The target is an HTH LytTR-type domain-containing protein, with the sequence: MKLNIIWNKQKEKDCIDIISHPINQKLVTSWQNQWQQTTTLQAIQPTNQRTLLVALTEIEAIETMGHMSKIRLLSGNDLWLQKKLKELTYLESSGFYRINNSTILNIQQISAFSAGQHARLEVFTKNHQRYIVSRHYAKQIKEHLQ

The starting antibody Fv, numbered sequentially along its heavy (H:) and light (L:) chains, is: VH: QVQLQESGPGLVKPSETLSLTCTVSGFSISKYFVHWVRQAPGKGLEWLGVIFGDGITEYNTPFTSRLTISVDTSKNQFSLKLSSVTAADTAVYYCARLQDYVIDHWGQGTLVTVSS VL: EIVLTQSPDFQSVTPKEKVTITCRASQSVSDYLHWYQQKPDQSPKLLIKHASESVSGIPSRFSGSGSGTDFTLTINSLEAEDAATYYCQQNYSAPLTFGQGTKLEIK

Folding the sequences together gives this model.
């Protein structure tokens, strides 16, 4: 199976088209199902212990919390995730990037940014939350914001 | 039998730290969510926070700077510390267990009075 | 935060009558709304879980209904021992919140 990728600046930024012979329908359908499985996380609601399937689009940030992580939702509620931040690097394909030692940020939620002290970056989200991007990550984050 | 029992000093001076212990029996404290709730005299119930596992917590927002909830599994105990107390912190304090996605058991409660 | 507003705040009731207490949430809590009974100098006791589910050891005269934002606790044929304060409580999201309470007295 040969895979060819064509980049077209005229395509909508939130759309990916897959164009293939109909004989490949089952294979392409399996890719679509796998992509949907990576669009949610299983997290625990701390108030009732219920396990929730949380869409990545609902998440503003993921922060370290001992041996677990805390998901900060756009709603302002927090959920608990039984994974450490280093286990979540695969979420970069969905716009979730490490910004410092304690935080992964959904860059789609950033509304403004400015220079901080000592080559750091200050970012503001659509929910009016402020985050500091450490020097180590600042260049990478700036590239994704453009 | 599931049991939770709060204990600690009944009187605490203003600006000091309120410190309480919840001793549990009849269940494994590492496997259950435990909540702390308080009730000022003649008033309603106010949630303080929840603890799970070996010390993962969530606090009610007004208390985040003053409240610490912790666990000691070797003693089957949860602890609550509330710093810089005022008369507004006078209340009956409860620890409570979550099961079947609802709080199903409450301790007896212990009254803490903040007064000089 | 989700505000729960109970009605009435206080009610004096004749034994054997039907009693209805309402709880209104400021936003949907699905069915994560629970009812507690608190007698003087006692801790709360779970009566109804998840809006309408019965709890073992609770008399069948207690029932609950509703979902989303509007909930009702019903006591069919009130008994003298039911004199207490009743609270609704949501644990759909943090912070957990309680209604202000409804005190029932027996005439």
């Amino acid at each position: 199976m040969k895979l060819n990728i064509i980049w077209n600046k005229q395509k909508e930024k939130d759309c990916i088209d897959i164009i293939s012979h109909p004989i490949n329908q089952k294979l392409v359908t399996s890719w679509q199902n796998q992509w949907q499985q990576t669009t949610t996380l299983q997290a625990i609601q701390p108030t009732n212990q219920r396990t929730l399937l949380v869409a990545l689009t609902e998440i503003e940030a993921i922060e370290t919390m001992g041996h677990m992580s805390k998901i900060r939702l756009l709603s302002g509620n927090d959920l608990w995730l039984q994974k450490k931040l280093k286990e979540l690097t695969y979420l970069e394909s969905s716009g979730f990037y490490r910004i410092n030692n304690s935080t992964i940020l959904n860059i789609q939620q950033i509304s403004a940014f400015s220079a901080g002290q000592h080559a750091r970056l200050e970012v503001f989200t659509k929910n009016h939350q402020r985050y500091i991007v450490s020097r180590h990550y600042a260049k990478q984050i700036k590239e994704h914001l453009q | 039998q599931v049991q939770l029992q709060e204990s600690g000093p009944g009187l605490v001076k203003p600006s000091e730290t309120l410190s309480l212990t919840c001793t549990v029996s009849g269940f494994s404290i590492s496997k259950y969510f435990v909540h702390w709730v308080r009730q000022a005299p003649g008033k309603g119930l106010e949630w303080l926070g929840v603890i799970f596992g070996d010390g993962i917590t969530e606090y009610n927002t007004p208390f985040t700077s003053r409240l610490t909830i912790s666990v000691d599994t070797s003693k089957n105990q949860f602890s609550l510390k509330l710093s810089s107390v005022t008369a507004a912190d006078t209340a009956v304090y409860y620890c409570a267990r979550l099961q079947d996605y609802v709080i199903d058991h409450w301790g007896q409660g212990t009254l803490v009075t903040v007064s000089s | 935060e989700i505000v729960l507003t109970q009605s009435p705040d206080f009610q004096s009731v004749t034994p054997k009558e039907k009693v209805t207490i309402t709880c209104r949430a400021s936003q949907s809590v699905s069915d994560y709304l629970h009812w507690y009974q608190q007698k003087p100098d006692q801790s709360p006791k779970l009566l109804i879980k998840h809006a309408s589910e019965s709890v073992s050891g609770i008399p069948s005269r207690f029932s609950g209904s509703g979902s989303g934002t509007d909930f009702t606790l019903t006591i069919n044929s009130l008994e003298a021992e039911d004199a207490a304060t009743y609270y609704c409580q949501q644990n759909y999201s943090a912070p957990l919140t309680f209604g202000q309470g409804t005190k029932l007295e027996i005439k």

None of these binders was made or tested, and all structures and binding effects are predictions.

The first mutant has methionine in place of H:Phe33 and aspartate in place of H:Leu98, and the calculations indicate that the pair strongly disfavors complex formation. In the starting design, the CDR-H1 phenylalanine lies against target Pro46, Gln49 and Trp80, and the CDR-H3 leucine against Asn48 and Gln49. The mutant has no reliable pose, so we can only infer that losing a ring, burying a charge, or both are costly. The start remains the running best.

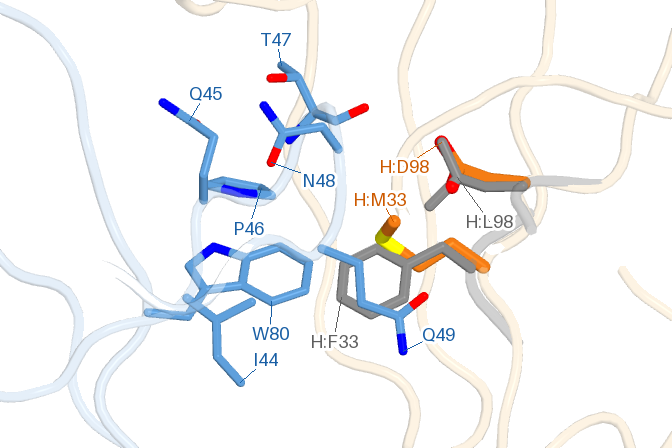
Methionine at H:33 and aspartate at H:98, overlaid on the earlier pose near target Pro46, Asn48, Gln49 and Trp80, with old side chains gray, new ones orange and target residues blue. Only one of the repeated predictions is pictured each time, with dashes for its possible hydrogen bonds; the text goes by what most predictions agree on, which may be fewer bonds.

Tyrosine in place of H:Phe33, with aspartate in place of L:Asn91, is predicted to make the binder less potent. The CDR-L3 asparagine nestles against target Thr47 and Asn48 and hydrogen-bonds to them through its backbone. A carboxylate may be hard to accommodate there, but the mutant's placement is uncertain and the effects cannot be separated. Neither replacement is kept.

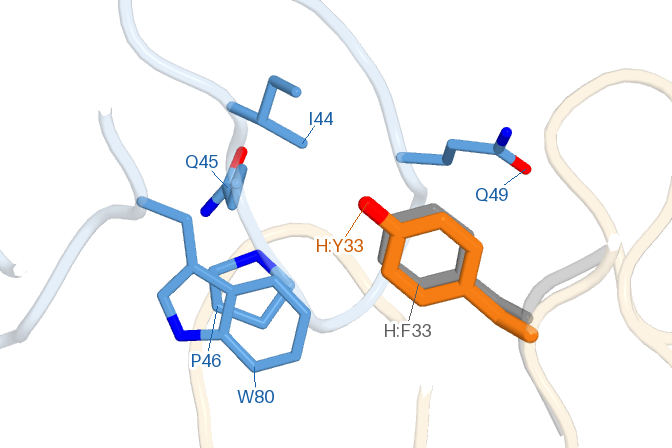
Tyrosine in place of H:Phe33, near target Pro46, Gln49 and Trp80.

With phenylalanine in place of L:Tyr92, computed target engagement is comparable to the running best. This residue bonds to target Gln45 through its backbone with either ring, which probably explains why the hydroxyl is dispensable. L:His50 gains a hydrogen bond to target Arg50 without evident benefit, and the tyrosine stays.

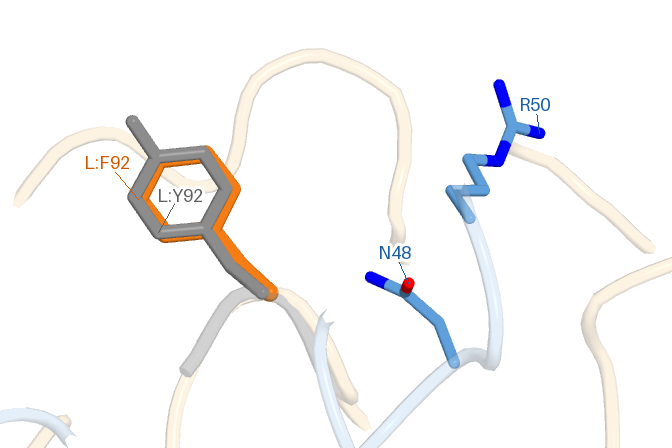
Phenylalanine in place of L:Tyr92, with target Asn48 and Arg50.

Threonine in place of H:Val50 is worth a look, because so small a change severely impairs predicted binding. The CDR-H2 valine rests on target Pro46. Threonine has nearly the same shape but trades a methyl for a hydroxyl, suggesting that the proline needs a nonpolar neighbor, though there is no dependable pose to confirm it. Valine is retained.

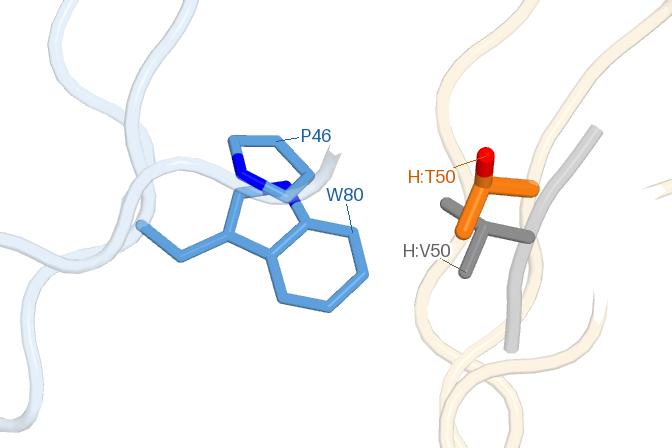
Threonine in place of H:Val50, beside target Pro46 and Trp80.

Tryptophan in place of H:Leu98 and threonine in place of L:Ala94 give a binder expected to be far inferior to the running best. The leucine fits against target Asn48 and Gln49, while the CDR-L3 alanine grazes Gln45, Thr47 and Asn77. Both replacements add bulk, so crowding is plausible, but the mutant cannot be placed with confidence. Both are dropped.

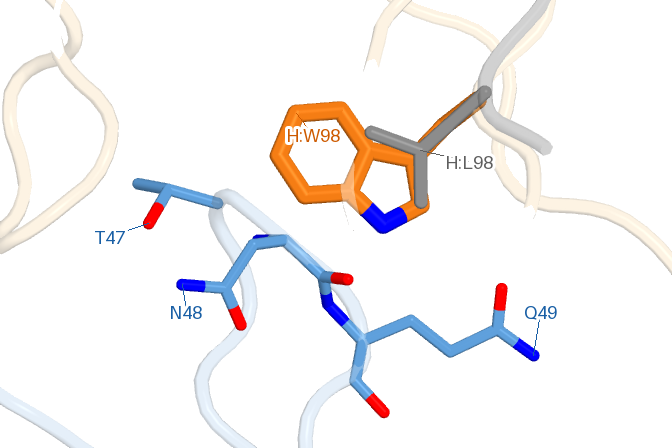
Tryptophan in place of H:Leu98, overlaid on the earlier pose near target Thr47, Asn48 and Gln49.

Put alanine in place of H:Ile56 and the model gives a stronger binder. The CDR-H2 isoleucine touches target Met65, His67, Met68 and Trp80, whereas alanine keeps only Met65 and Trp80. Lost contacts do not explain a gain, though perhaps the branched side chain fits awkwardly here. This mutant becomes the running best.

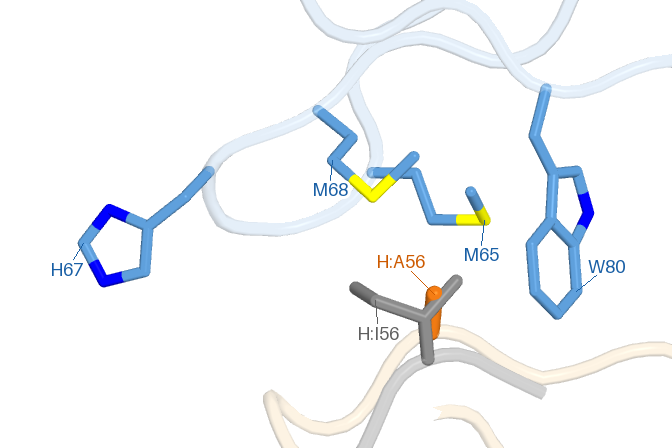
Alanine in place of H:Ile56, with target Met65, His67, Met68 and Trp80.

Serine in place of H:His35, together with threonine in place of L:Tyr32, is calculated to disfavor the complex heavily. The histidine contacts target Thr47, and the CDR-L1 tyrosine lies along target Arg50 and hydrogen-bonds to it. The shorter side chains presumably fall short of these partners, although no trustworthy pose emerges. The running best is unchanged.

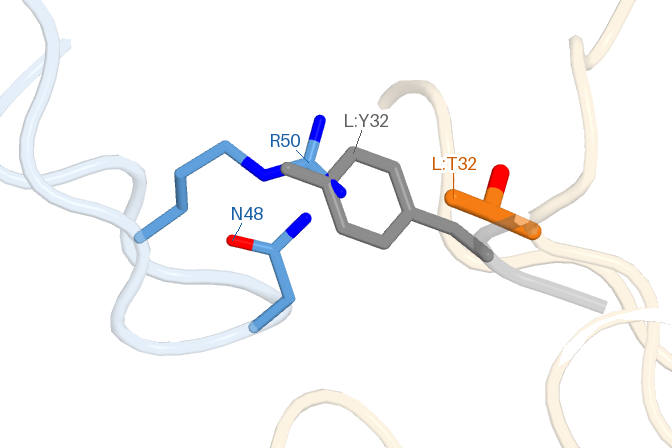
Threonine in place of L:Tyr32, near target Asn48 and Arg50.

Tyrosine in place of H:Phe33, now by itself, is predicted to leave the binder less potent than the running best. In this background phenylalanine reaches target Ile44 as well as Pro46, Gln49 and Trp80. Tyrosine loses Ile44, and H:Val50 comes away from Pro46. The hydroxyl seems to disturb this nonpolar cluster by more than a new hydrogen bond from L:Asn91 to the target Thr47 backbone repays. Phenylalanine stays.

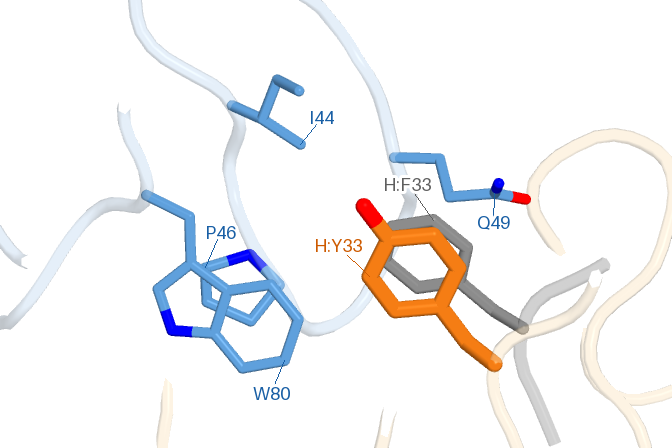
Tyrosine in place of H:Phe33, with target Ile44, Pro46, Gln49 and Trp80.

With leucine in place of H:Val34 and serine in place of L:Ala94, modelled engagement improves. Neither residue at H:34 makes lasting contact with the target, and the serine only brushes target Thr47, where alanine also skimmed Gln45 and Asn77. H:His35 loses its contact with Thr47, and H:Glu58 its salt bridge to target Lys70. The contacts leave the gain unexplained, but both replacements carry forward.

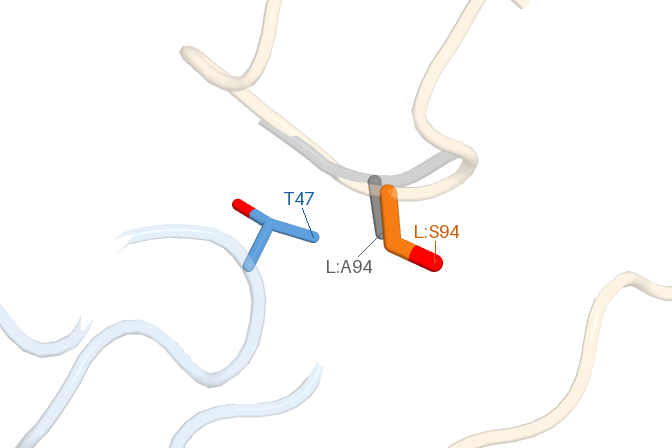
Serine in place of L:Ala94, beside target Thr47.

Serine in place of H:Gly55 with glutamine in place of H:Glu58 merits attention, as the pair improves predicted binding. The glutamate lies against target Pro46 and Trp80 but close to the like charge of Asp78. Glutamine keeps the Pro46 contact and plausibly relieves that repulsion. The serine lightly touches target Met65, Gly66 and His67, where glycine had no steady contact, while H:Asp54 loses its hydrogen bond to His67. Either replacement could be responsible, and both join the running best.

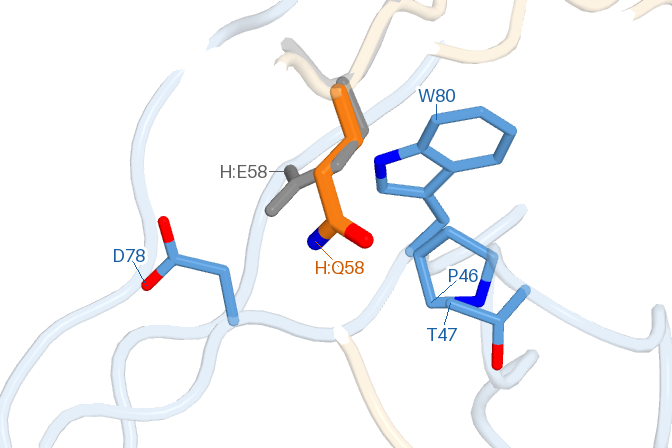
Glutamine in place of H:Glu58, with target Pro46, Thr47, Asp78 and Trp80.

Arginine in place of L:Tyr32 and glycine in place of L:Leu96 leave expected binding on par with the running best. The tyrosine covers target Asn48 and Arg50, whereas arginine keeps only Arg50 and brings positive charges together. Glycine gives up most of the leucine's contact with target Thr47. New contacts may compensate, as H:Trp47 meets Thr47 and L:His50 hydrogen-bonds to Arg50. Neither replacement is adopted.

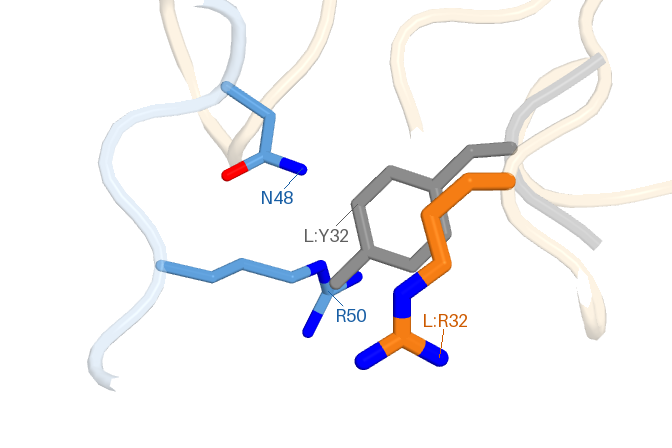
Arginine in place of L:Tyr32, near target Asn48 and Arg50.

Put threonine in place of L:Ser94 and the prediction is a weaker binder. Serine here just reaches target Gln45 and Thr47. Threonine adds a glancing contact with Asn77, and the H:Thr57 backbone gains a hydrogen bond to target Lys70. None of this accounts for the loss, although the extra methyl may suit the loop poorly. Serine remains.

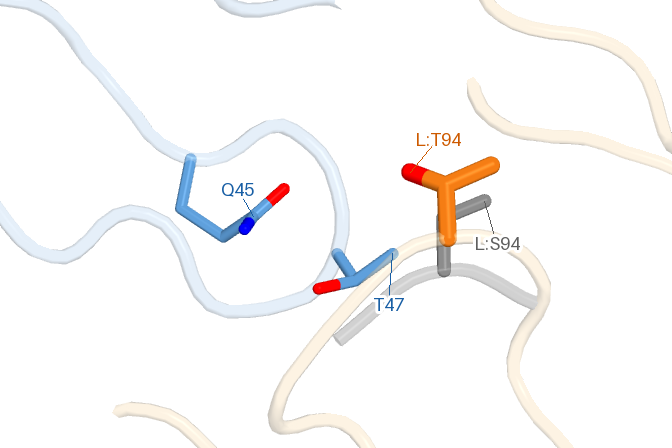
Threonine in place of L:Ser94, with target Gln45 and Thr47.

Glutamine in place of H:Ser55 is roughly neutral toward complex formation in the calculations. Where serine skims target Met65, Gly66 and His67, glutamine settles against Gly66 and hydrogen-bonds to its backbone. The cost of ordering a longer, flexible side chain may cancel that gain, and the running best keeps serine.

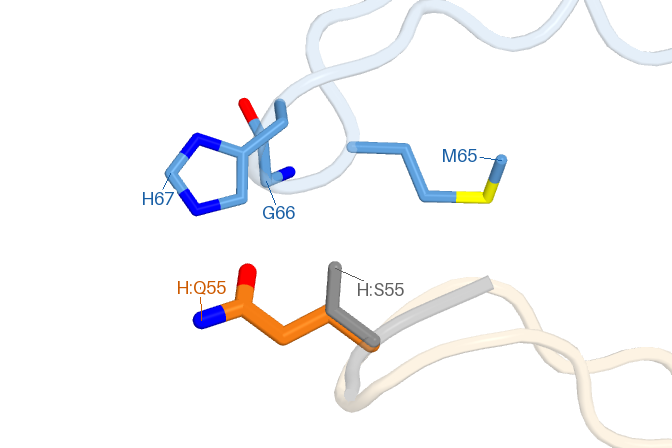
Glutamine in place of H:Ser55, near target Met65, Gly66 and His67.

With threonine in place of L:Pro95, computed engagement improves on the running best. The proline has no persistent target contact, and threonine only grazes target Thr47. Elsewhere, however, framework H:Trp47 closes onto Thr47, and the H:Thr57 backbone hydrogen-bonds to target Lys70 and Trp80. The effect looks indirect, with removal of the proline perhaps letting CDR-L3 and the adjoining heavy chain settle differently. The replacement is kept.

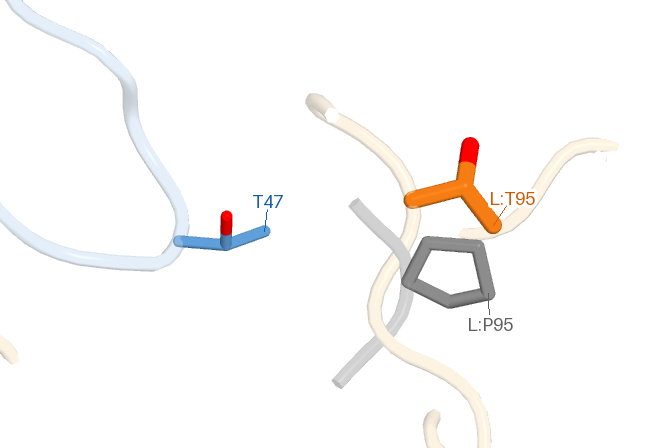
Threonine in place of L:Pro95, beside target Thr47.

The best design overall carries H:Leu34, H:Ser55, H:Ala56, H:Gln58, L:Ser94 and L:Thr95. It has a confidently modelled interface and is predicted to bind far better than the start. Its sequence is: VH: QVQLQESGPGLVKPSETLSLTCTVSGFSISKYFLHWVRQAPGKGLEWLGVIFGDSATQYNTPFTSRLTISVDTSKNQFSLKLSSVTAADTAVYYCARLQDYVIDHWGQGTLVTVSS VL: EIVLTQSPDFQSVTPKEKVTITCRASQSVSDYLHWYQQKPDQSPKLLIKHASESVSGIPSRFSGSGSGTDFTLTINSLEAEDAATYYCQQNYSSTLTFGQGTKLEIK

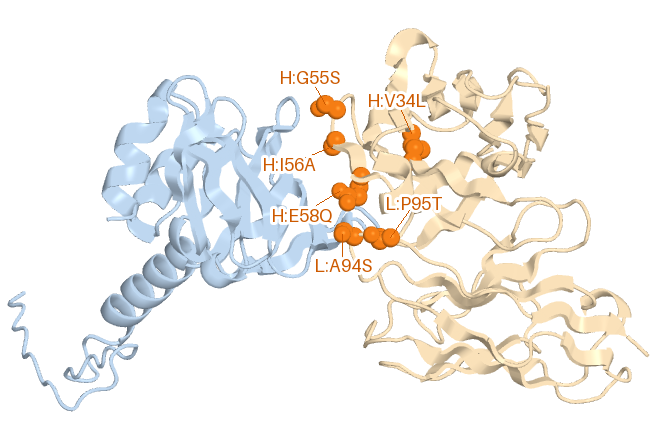
The whole final complex, with the target pale blue, the binder pale orange and side chains that differ from the start as orange spheres.

Taken together, the predictions favor a nonpolar surface around target Pro46 and Trp80, built from H:Phe33, H:Val50 and H:Phe52, with a small residue at H:56 toward Met65. Introducing a hydroxyl at H:33 or H:50 is disfavored. Near target Lys70, Asn77 and Asp78, the preferred design uses neutral hydrogen-bonding groups from H:Gln58, L:Ser94 and the H:Thr57 backbone, though the glutamine and serine each arrive alongside another replacement.

Target Gln45, Thr47 and Asn48 are held largely by the CDR-L3 backbone from L:Asn91 to L:Ser94. The models accept either tyrosine or phenylalanine at L:92, and prefer serine to threonine at L:94 and threonine to proline at L:95. H:Leu98, H:Tyr101 and L:Tyr32 cover target Asn48 through Arg50. On the less certain evidence of paired replacements, the predictions argue against an acid or a bulky ring at H:98, an acid at L:91, and shortening H:His35 and L:Tyr32 together.